The surface this binder covers is mostly beta strand. It belongs to a cupin from Enterobacterales, and it offers aromatic side chains to pack against, scattered charges, and a stretch of backbone available for pairing with another strand.

The target sequence: MYRDIYFFDGRSVIRNFQDEYDNLVTFGFMVKGKYRWLAETTEHFRIYSGEAYFIIEGKRTLVQSGDEIIVPKNLTFEVEVTEHLDYRCFYD

The starting design, a 64-residue minibinder with one strand and three helices: MRQIESDDEDSEEWRKIVEALKKLDINKSPEELISSYKEFAKENNFSDENAEILLRMLEVIISV

Here is the predicted structure of the unmutated complex.
Amino acid sequence: MYRDIYFFDGRSVIRNFQDEYDNLVTFGFMVKGKYRWLAETTEHFRIYSGEAYFIIEGKRTLVQSGDEIIVPKNLTFEVEVTEHLDYRCFYD
Amino acid sequence: MRQIESDDEDSEEWRKIVEALKKLDINKSPEELISSYKEFAKENNFSDENAEILLRMLEVIISV
Repeated sequence: MYRDIYFFDGRSVIRNFQDEYDNLVTFGFMVKGKYRWLAETTEHFRIYSGEAYFIIEGKRTLVQSGDEIIVPKNLTFEVEVTEHLDYRCFYD
Repeated sequence: MRQIESDDEDSEEWRKIVEALKKLDINKSPEELISSYKEFAKENNFSDENAEILLRMLEVIISV
């Protein structure tokens, strides 16, 4: 059953599900563009394909396929996607 | 995560993508879904870029 699917402005989609240990996991896709997000809880991004800069507390970090980046709880952050981005997100 | 702000304008093609993906038939196999959404993109004269976007978003929805 396909559920917990959300579409966002700027052409992004996510799907949430529970893994085998009942942990929340997000599959996501961001089309090339600029995004501004709030991390309501700490977010662990794992990049599967594409390229983007994460801007966290004013620091720009390049991420590409295979990279991981962590966004601390309660921070706004920006994602500047330069190649359509496929990722998974895990939560503390 | 929660989206705060967007600079992008809605486009007719973006709205068609979202509407089509919301109507996804859960009784079709992944292969049937991929085939039908390819045909949808052709029928609606999507650019190659927007057809790619549609299919990659479909993959997010049907992947496990």

Nothing here has been measured: the structures and the binding outcomes are all computed predictions. Each variant is compared with its parent, the best design so far. Mutations are always in the binder, and because they come in groups, explanations are inferences.

The first variant is Gln3→Arg + Ile4→Asn, in the binder's strand. Gln3 touches target Phe8, Asp9 and Trp37, while Ile4 pairs with the backbone of target Arg36 and lies against Trp37, Leu38 and Thr76. The prediction is that this is probably a neutral change, and the parent stays. Neither new residue holds a steady contact, so the contacts do not explain why the cost is not greater.

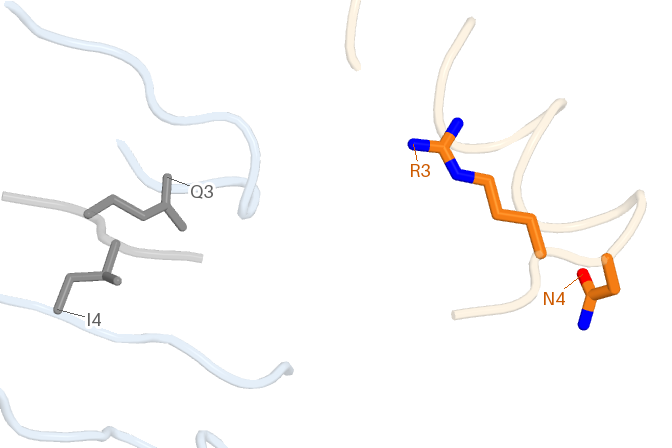
Gln3→Arg + Ile4→Asn with the old binder overlaid on the new pose, old side chains gray and new ones orange; target residues, blue in close-ups, are too distant to appear here. Only one of the repeated predictions is pictured each time, with dashes for its possible hydrogen bonds; the text goes by what most predictions agree on, which may be fewer bonds.

Arg2→Tyr + Ile61→Tyr + Ile62→Val alters both ends of the binder. Arg2 forms a salt bridge with target Glu40, both isoleucines touch target Tyr2, and Ile61 also meets target Ile5. Introduced into the binder, these mutations give a predicted affinity that is severely compromised. No reliable pose emerges, so a lost salt bridge and crowding in the third helix are only possible causes.

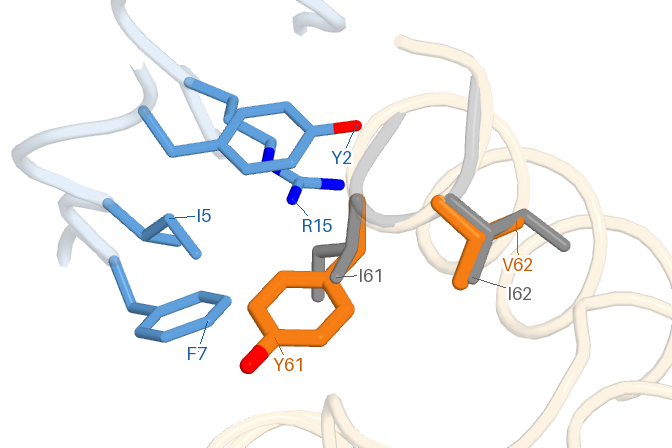
Ile61→Tyr + Ile62→Val beside target Tyr2, Ile5, Phe7 and Arg15.

Met1→Gln + Gln3→His replaces a methionine lying among target Trp37, Phe45 and Tyr87, and a glutamine hydrogen-bonded to the backbone of target Asp9. When the pair is modeled, the complex is stabilized, and this variant becomes the parent. Gln1 keeps the aromatic neighbors and adds hydrogen bonds to target Tyr87 and Tyr91, while His3 rests on target Phe8 and Trp37. An amide plausibly suits a site that offers polar groups as well as rings.

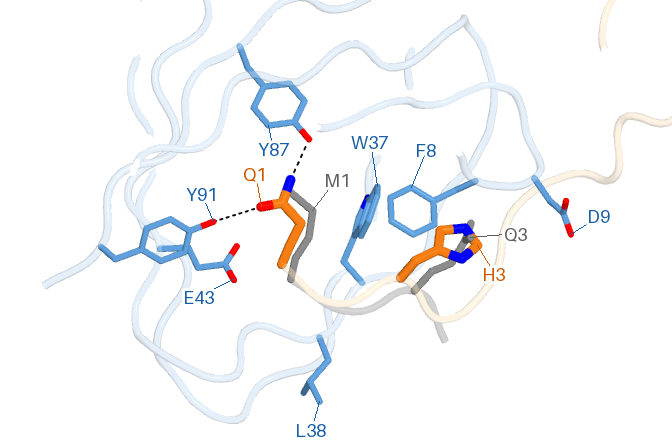
Met1→Gln + Gln3→His with target Phe8, Trp37, Glu43, Tyr87 and Tyr91.

In Glu5→Tyr + Val18→Thr, the original glutamate holds target Arg36 by backbone pairing and a salt bridge, and the first-helix valine touches target Phe7. The computed verdict is probably a worse binder. Tyr5 keeps the pairing but loses the salt bridge, and Thr18 brings a polar group to the same nonpolar ring. Either could be responsible.

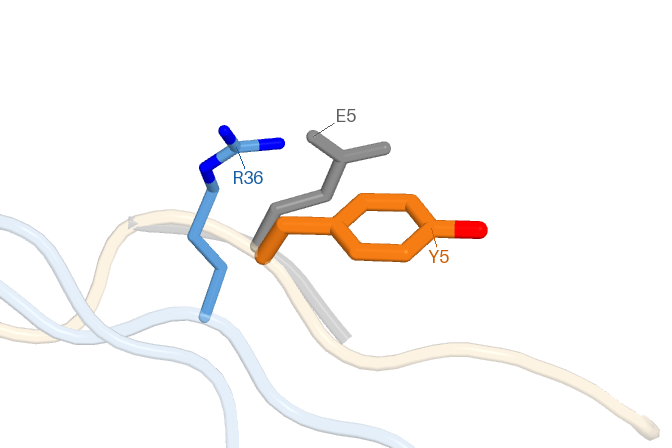
Glu5→Tyr next to target Arg36.

His3→Phe + Trp14→Leu + Ser63→Ala spans three sites: His3 on target Phe8 and Trp37, Trp14 in the first helix on target Arg11, and Ser63 in the tail on target Phe27. Together the mutations improve predicted affinity, and all are carried forward. Each keeps those partners and adds one, with Phe3 reaching target Asp9, Leu14 target Val31, and Ala63 target Phe17. Better nonpolar packing is a likely reason, though the credit cannot be divided.

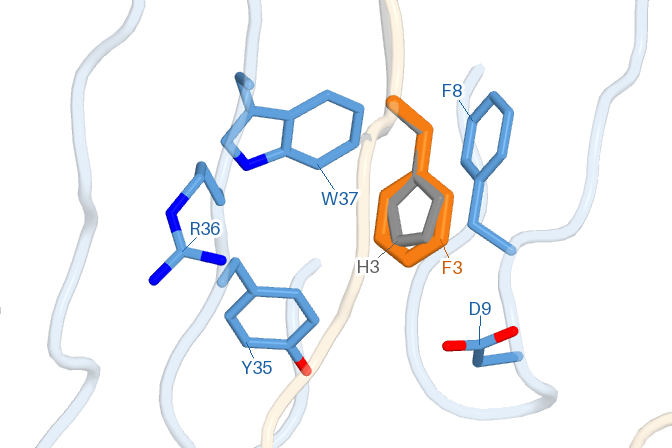
His3→Phe among target Phe8, Asp9, Tyr35 and Trp37.

Phe3→Arg + Ile26→Leu + Met57→Ala changes that phenylalanine, a loop isoleucine touching target Met1, and a third-helix methionine lying across target Arg11, Val13 and Phe29. The modeled complex is strongly destabilized. Arg3 still reaches target Phe8 and Trp37, but Leu26 has no lasting contact and Ala57 only grazes the surface. Lost packing under the helix may add to the cost of placing a charge among rings.

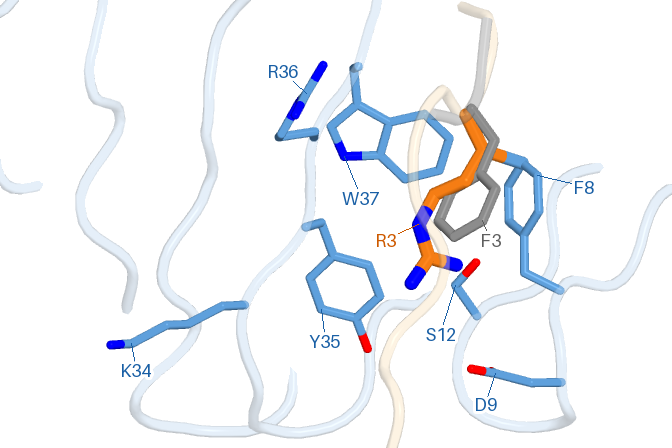
Phe3→Arg with target Phe8, Asp9, Tyr35 and Trp37.

Phe3→Pro + Asp8→Glu + Ala63→Ser involves the ring on target Phe8 and Trp37, a loop aspartate paired with target Arg11, and the alanine on target Phe17 and Phe27. By prediction, this is probably a weaker binder. Glu8 reproduces the aspartate's contacts, whereas Pro3 loses target Asp9 and Ser63 loses target Phe17. Suspicion falls on the latter two mutations, especially as proline generally fits strands poorly.

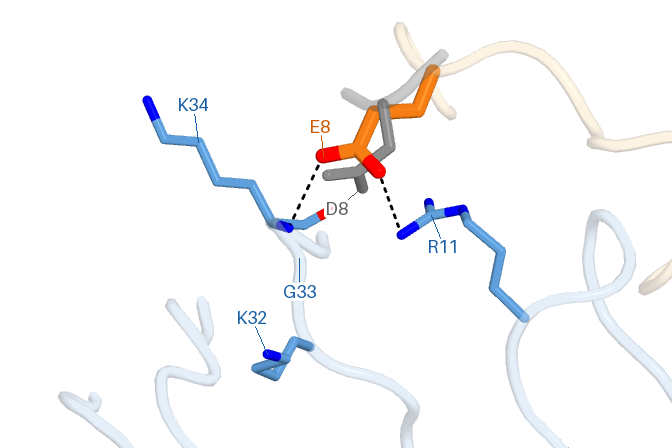
Asp8→Glu near target Arg11, Gly33 and Lys34.

With Gln1→Glu + Ile61→His + Val64→Pro, the residues replaced are the glutamine bonded to target Tyr87 and Tyr91, the isoleucine on target Tyr2, Ile5 and Phe7, and the terminal valine on target Phe17. Once they are swapped, expected affinity drops sharply. There is no trustworthy pose to inspect, but a negative charge near target Glu43 and a polar ring on a hydrophobic patch are both plausible liabilities.

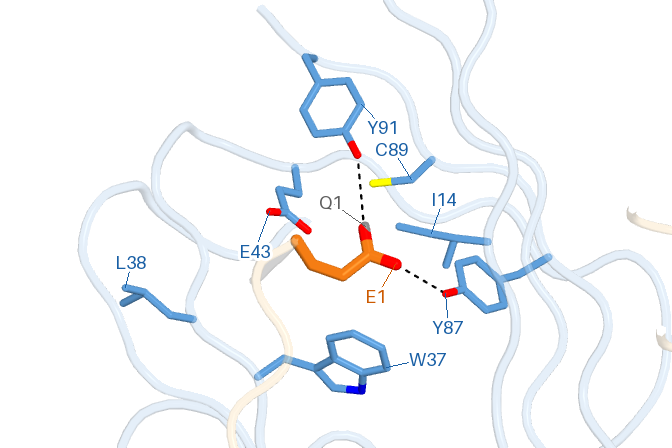
Gln1→Glu with target Trp37, Glu43, Tyr87 and Tyr91.

Asp7→Gly + Val64→Gln changes a loop residue that pairs with the backbone of target Lys34, along with that same valine on target Phe17. In the model the complex becomes more stable, making this the new parent. Gly7 keeps the backbone bond, and Gln64 merely brushes target Phe17 and Phe27. The contacts do not account for the gain, although glycine might ease the turn out of the strand.

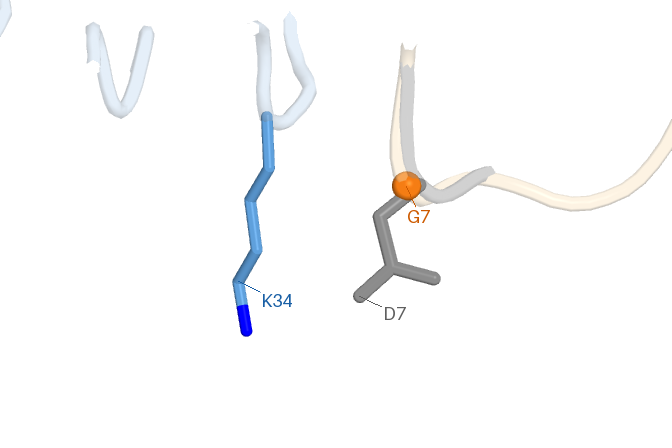
Asp7→Gly beside target Lys34.

Arg2→Met + Ile61→Phe + Gln64→Phe acts on the arginine paired with target Glu40, the isoleucine on target Ile5 and Phe7, and the loosely held terminus. The calculation marks it as probably a poorer binder. Met2 retains backbone pairing with target Leu38 but cannot form the salt bridge, Phe61 adds target Tyr2, and Phe64 hardly engages. The extra aromatic bulk may fit badly, or simply fail to repay the lost charge pair.

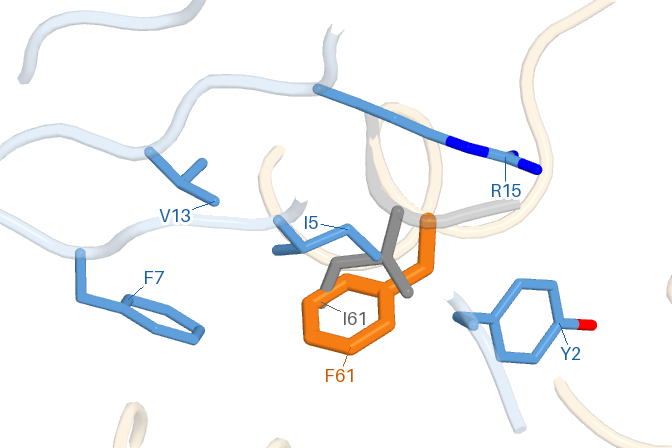
Ile61→Phe among target Tyr2, Ile5, Phe7, Val13 and Arg15.

Gln1→Arg + Ile4→Leu + Ser6→Trp runs along the binder's N-terminal stretch. Gln1 bonds to target Tyr87 and Tyr91, Ile4 lies on target Arg36 through Leu38, and Ser6 hydrogen-bonds to target Asp9. Built into the parent, the set lowers predicted affinity. Arg1 gains a salt bridge with target Glu43, Leu4 keeps the same partners, and Trp6 spreads over target Lys34 through Arg36. The hydrogen bonds to target Tyr91 and Asp9 disappear, however, and may be worth more than the added contact.

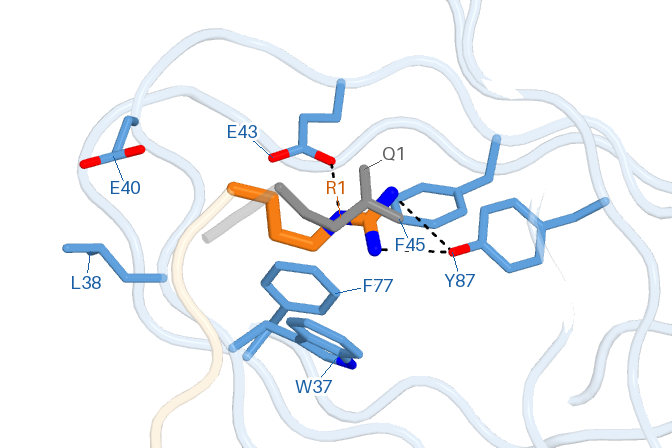
Gln1→Arg with target Trp37, Glu43, Phe45, Phe77 and Tyr87.

In Arg2→Asp + Leu14→Asn + Glu49→Thr, the outgoing arginine pairs with target Glu40, the leucine touches target Arg11 and Val31, and the third-helix glutamate engages target Lys32 and His84. When this is modeled, the complex is destabilized. Asp2 now faces a like charge, Asn14 shifts to target Gly10, and Thr49 makes no consistent contact. Poorer charge matching is a likely contributor.

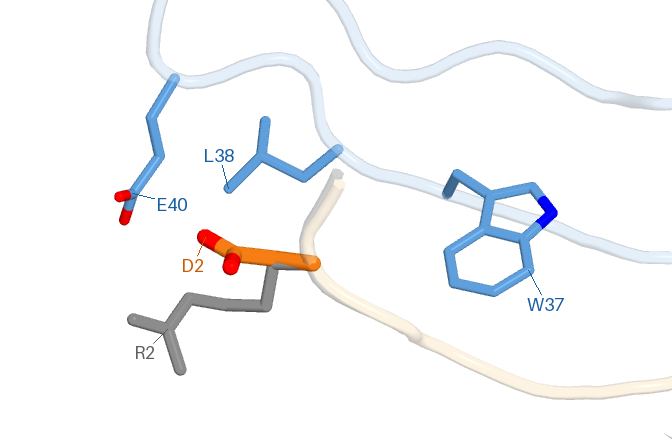
Arg2→Asp near target Trp37, Leu38 and Glu40.

Gln1→Met + Phe3→Lys replaces two residues that both lean on target Trp37. The forecast is probably a much worse binder. Both new side chains only skim the target, and binder Glu5 loses its backbone bond and salt bridge to target Arg36. Methionine sits snugly here in the starting design, which suggests that lysine, or the combination, loosens the strand.

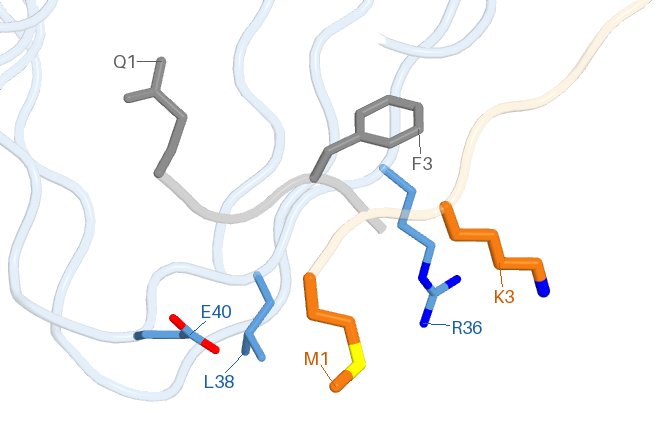
Gln1→Met + Phe3→Lys near target Arg36, Leu38 and Glu40, with the old binder overlaid on the new pose.

Leu24→Met + Ile53→Ser concerns a loop leucine on target Tyr2 and a third-helix isoleucine on target Val31 and His84. With both in place, computed affinity is greatly reduced. Met24 still touches target Tyr2, while Ser53 meets target Phe29 and hydrogen-bonds to His84 but leaves Val31. A small polar side chain seems a poor substitute for hydrophobic cover here.

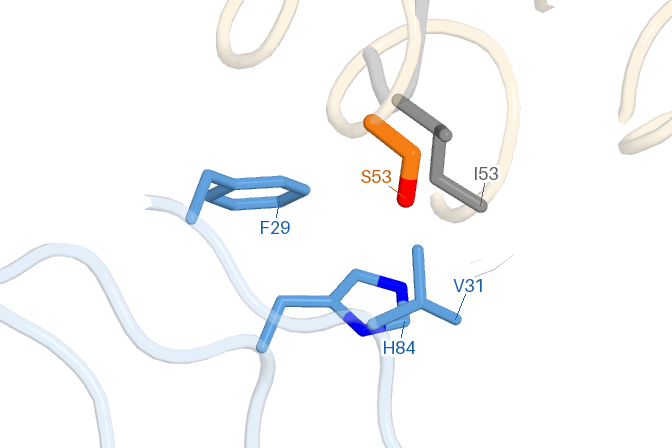
Ile53→Ser with target Phe29, Val31 and His84.

Phe3→His + Leu21→Phe exchanges the ring on target Phe8, Asp9 and Trp37 and a first-helix leucine on target Phe7. Modeling yields a far less stable complex. His3 loses target Asp9, and although Phe21 stays on target Phe7, binder Val18 no longer reaches it. Histidine is accommodated in an earlier parent, so crowding by Phe21 may share the blame.

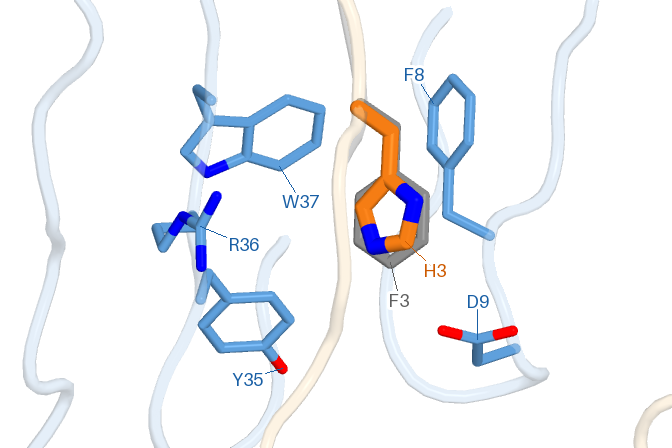
Phe3→His among target Phe8, Asp9, Tyr35 and Trp37.

Phe3→Tyr + Ile4→Gln + Ser6→Leu revisits the strand, where Phe3 and Ile4 share target Trp37, Ile4 also touches target Thr76, and Ser6 bonds to target Asp9. This is predicted to be, in all likelihood, a much weaker binder. Tyr3 adds target Tyr35, but Gln4 loses target Trp37 and Thr76, Leu6 gives up the hydrogen bonds, and binder Gln1 lets go of target Tyr91. Reversing the polarity at positions 4 and 6 may mismatch both sites.

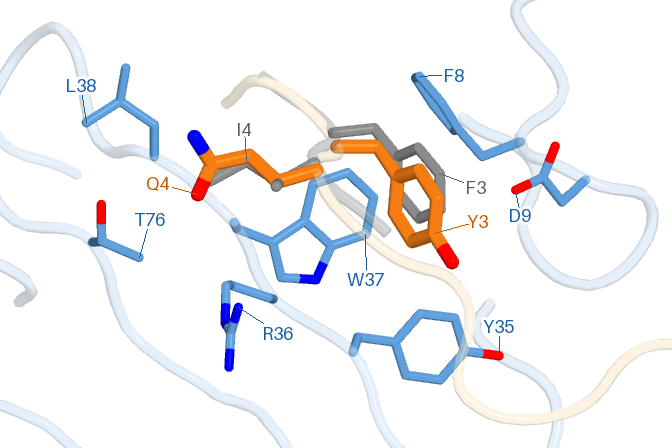
Phe3→Tyr + Ile4→Gln with target Phe8, Tyr35, Arg36, Trp37, Leu38 and Thr76.

The best design overall is the parent established by Asp7→Gly + Val64→Gln. Relative to the start it carries Met1→Gln + Gln3→Phe + Asp7→Gly + Trp14→Leu + Ser63→Ala + Val64→Gln, and it is predicted to bind far better, with a confidently modeled interface.

Its sequence: QRFIESGDEDSEELRKIVEALKKLDINKSPEELISSYKEFAKENNFSDENAEILLRMLEVIIAQ

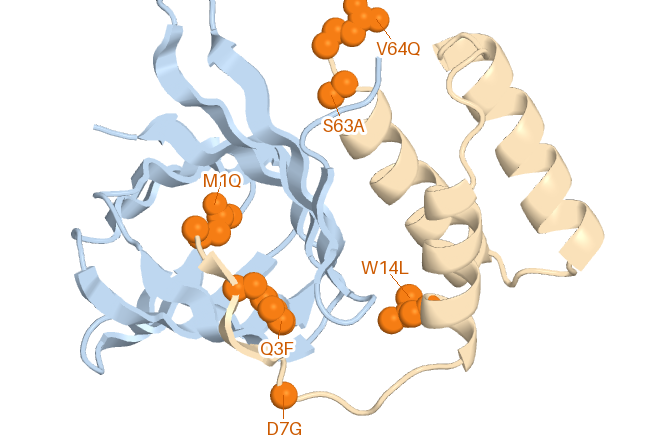
The whole final complex, with the target pale blue, the binder pale orange, and side chains that differ from the start as orange spheres.

Against this target, the predictions favor a binder strand paired with the backbone from target Lys34 to Leu38, with side chains matched site by site. That means glutamine at binder position 1 for target Tyr87 and Tyr91, arginine at 2 for target Glu40, and phenylalanine at 3 on target Phe8 and Trp37. Glutamate at 5 complements target Arg36, and a small hydrogen-bonding residue at 6 suits target Asp9. Isoleucine at 4 and glycine at 7 belong to the best design, though the case for each is less clear.

Beyond the strand, the predictions favor moderately sized nonpolar residues: binder positions 18, 21 and 61 around target Phe7, 14 and 53 on target Val31, and 57 over target Val13 and Phe29, with a small alanine at 63 by target Phe17 and Phe27. They tend to disfavor breaking salt bridges, shrinking those hydrophobic helix residues or making them polar, and adding large rings simply to touch more surface. Since no mutation is tested alone, these preferences are firmest where several variants agree.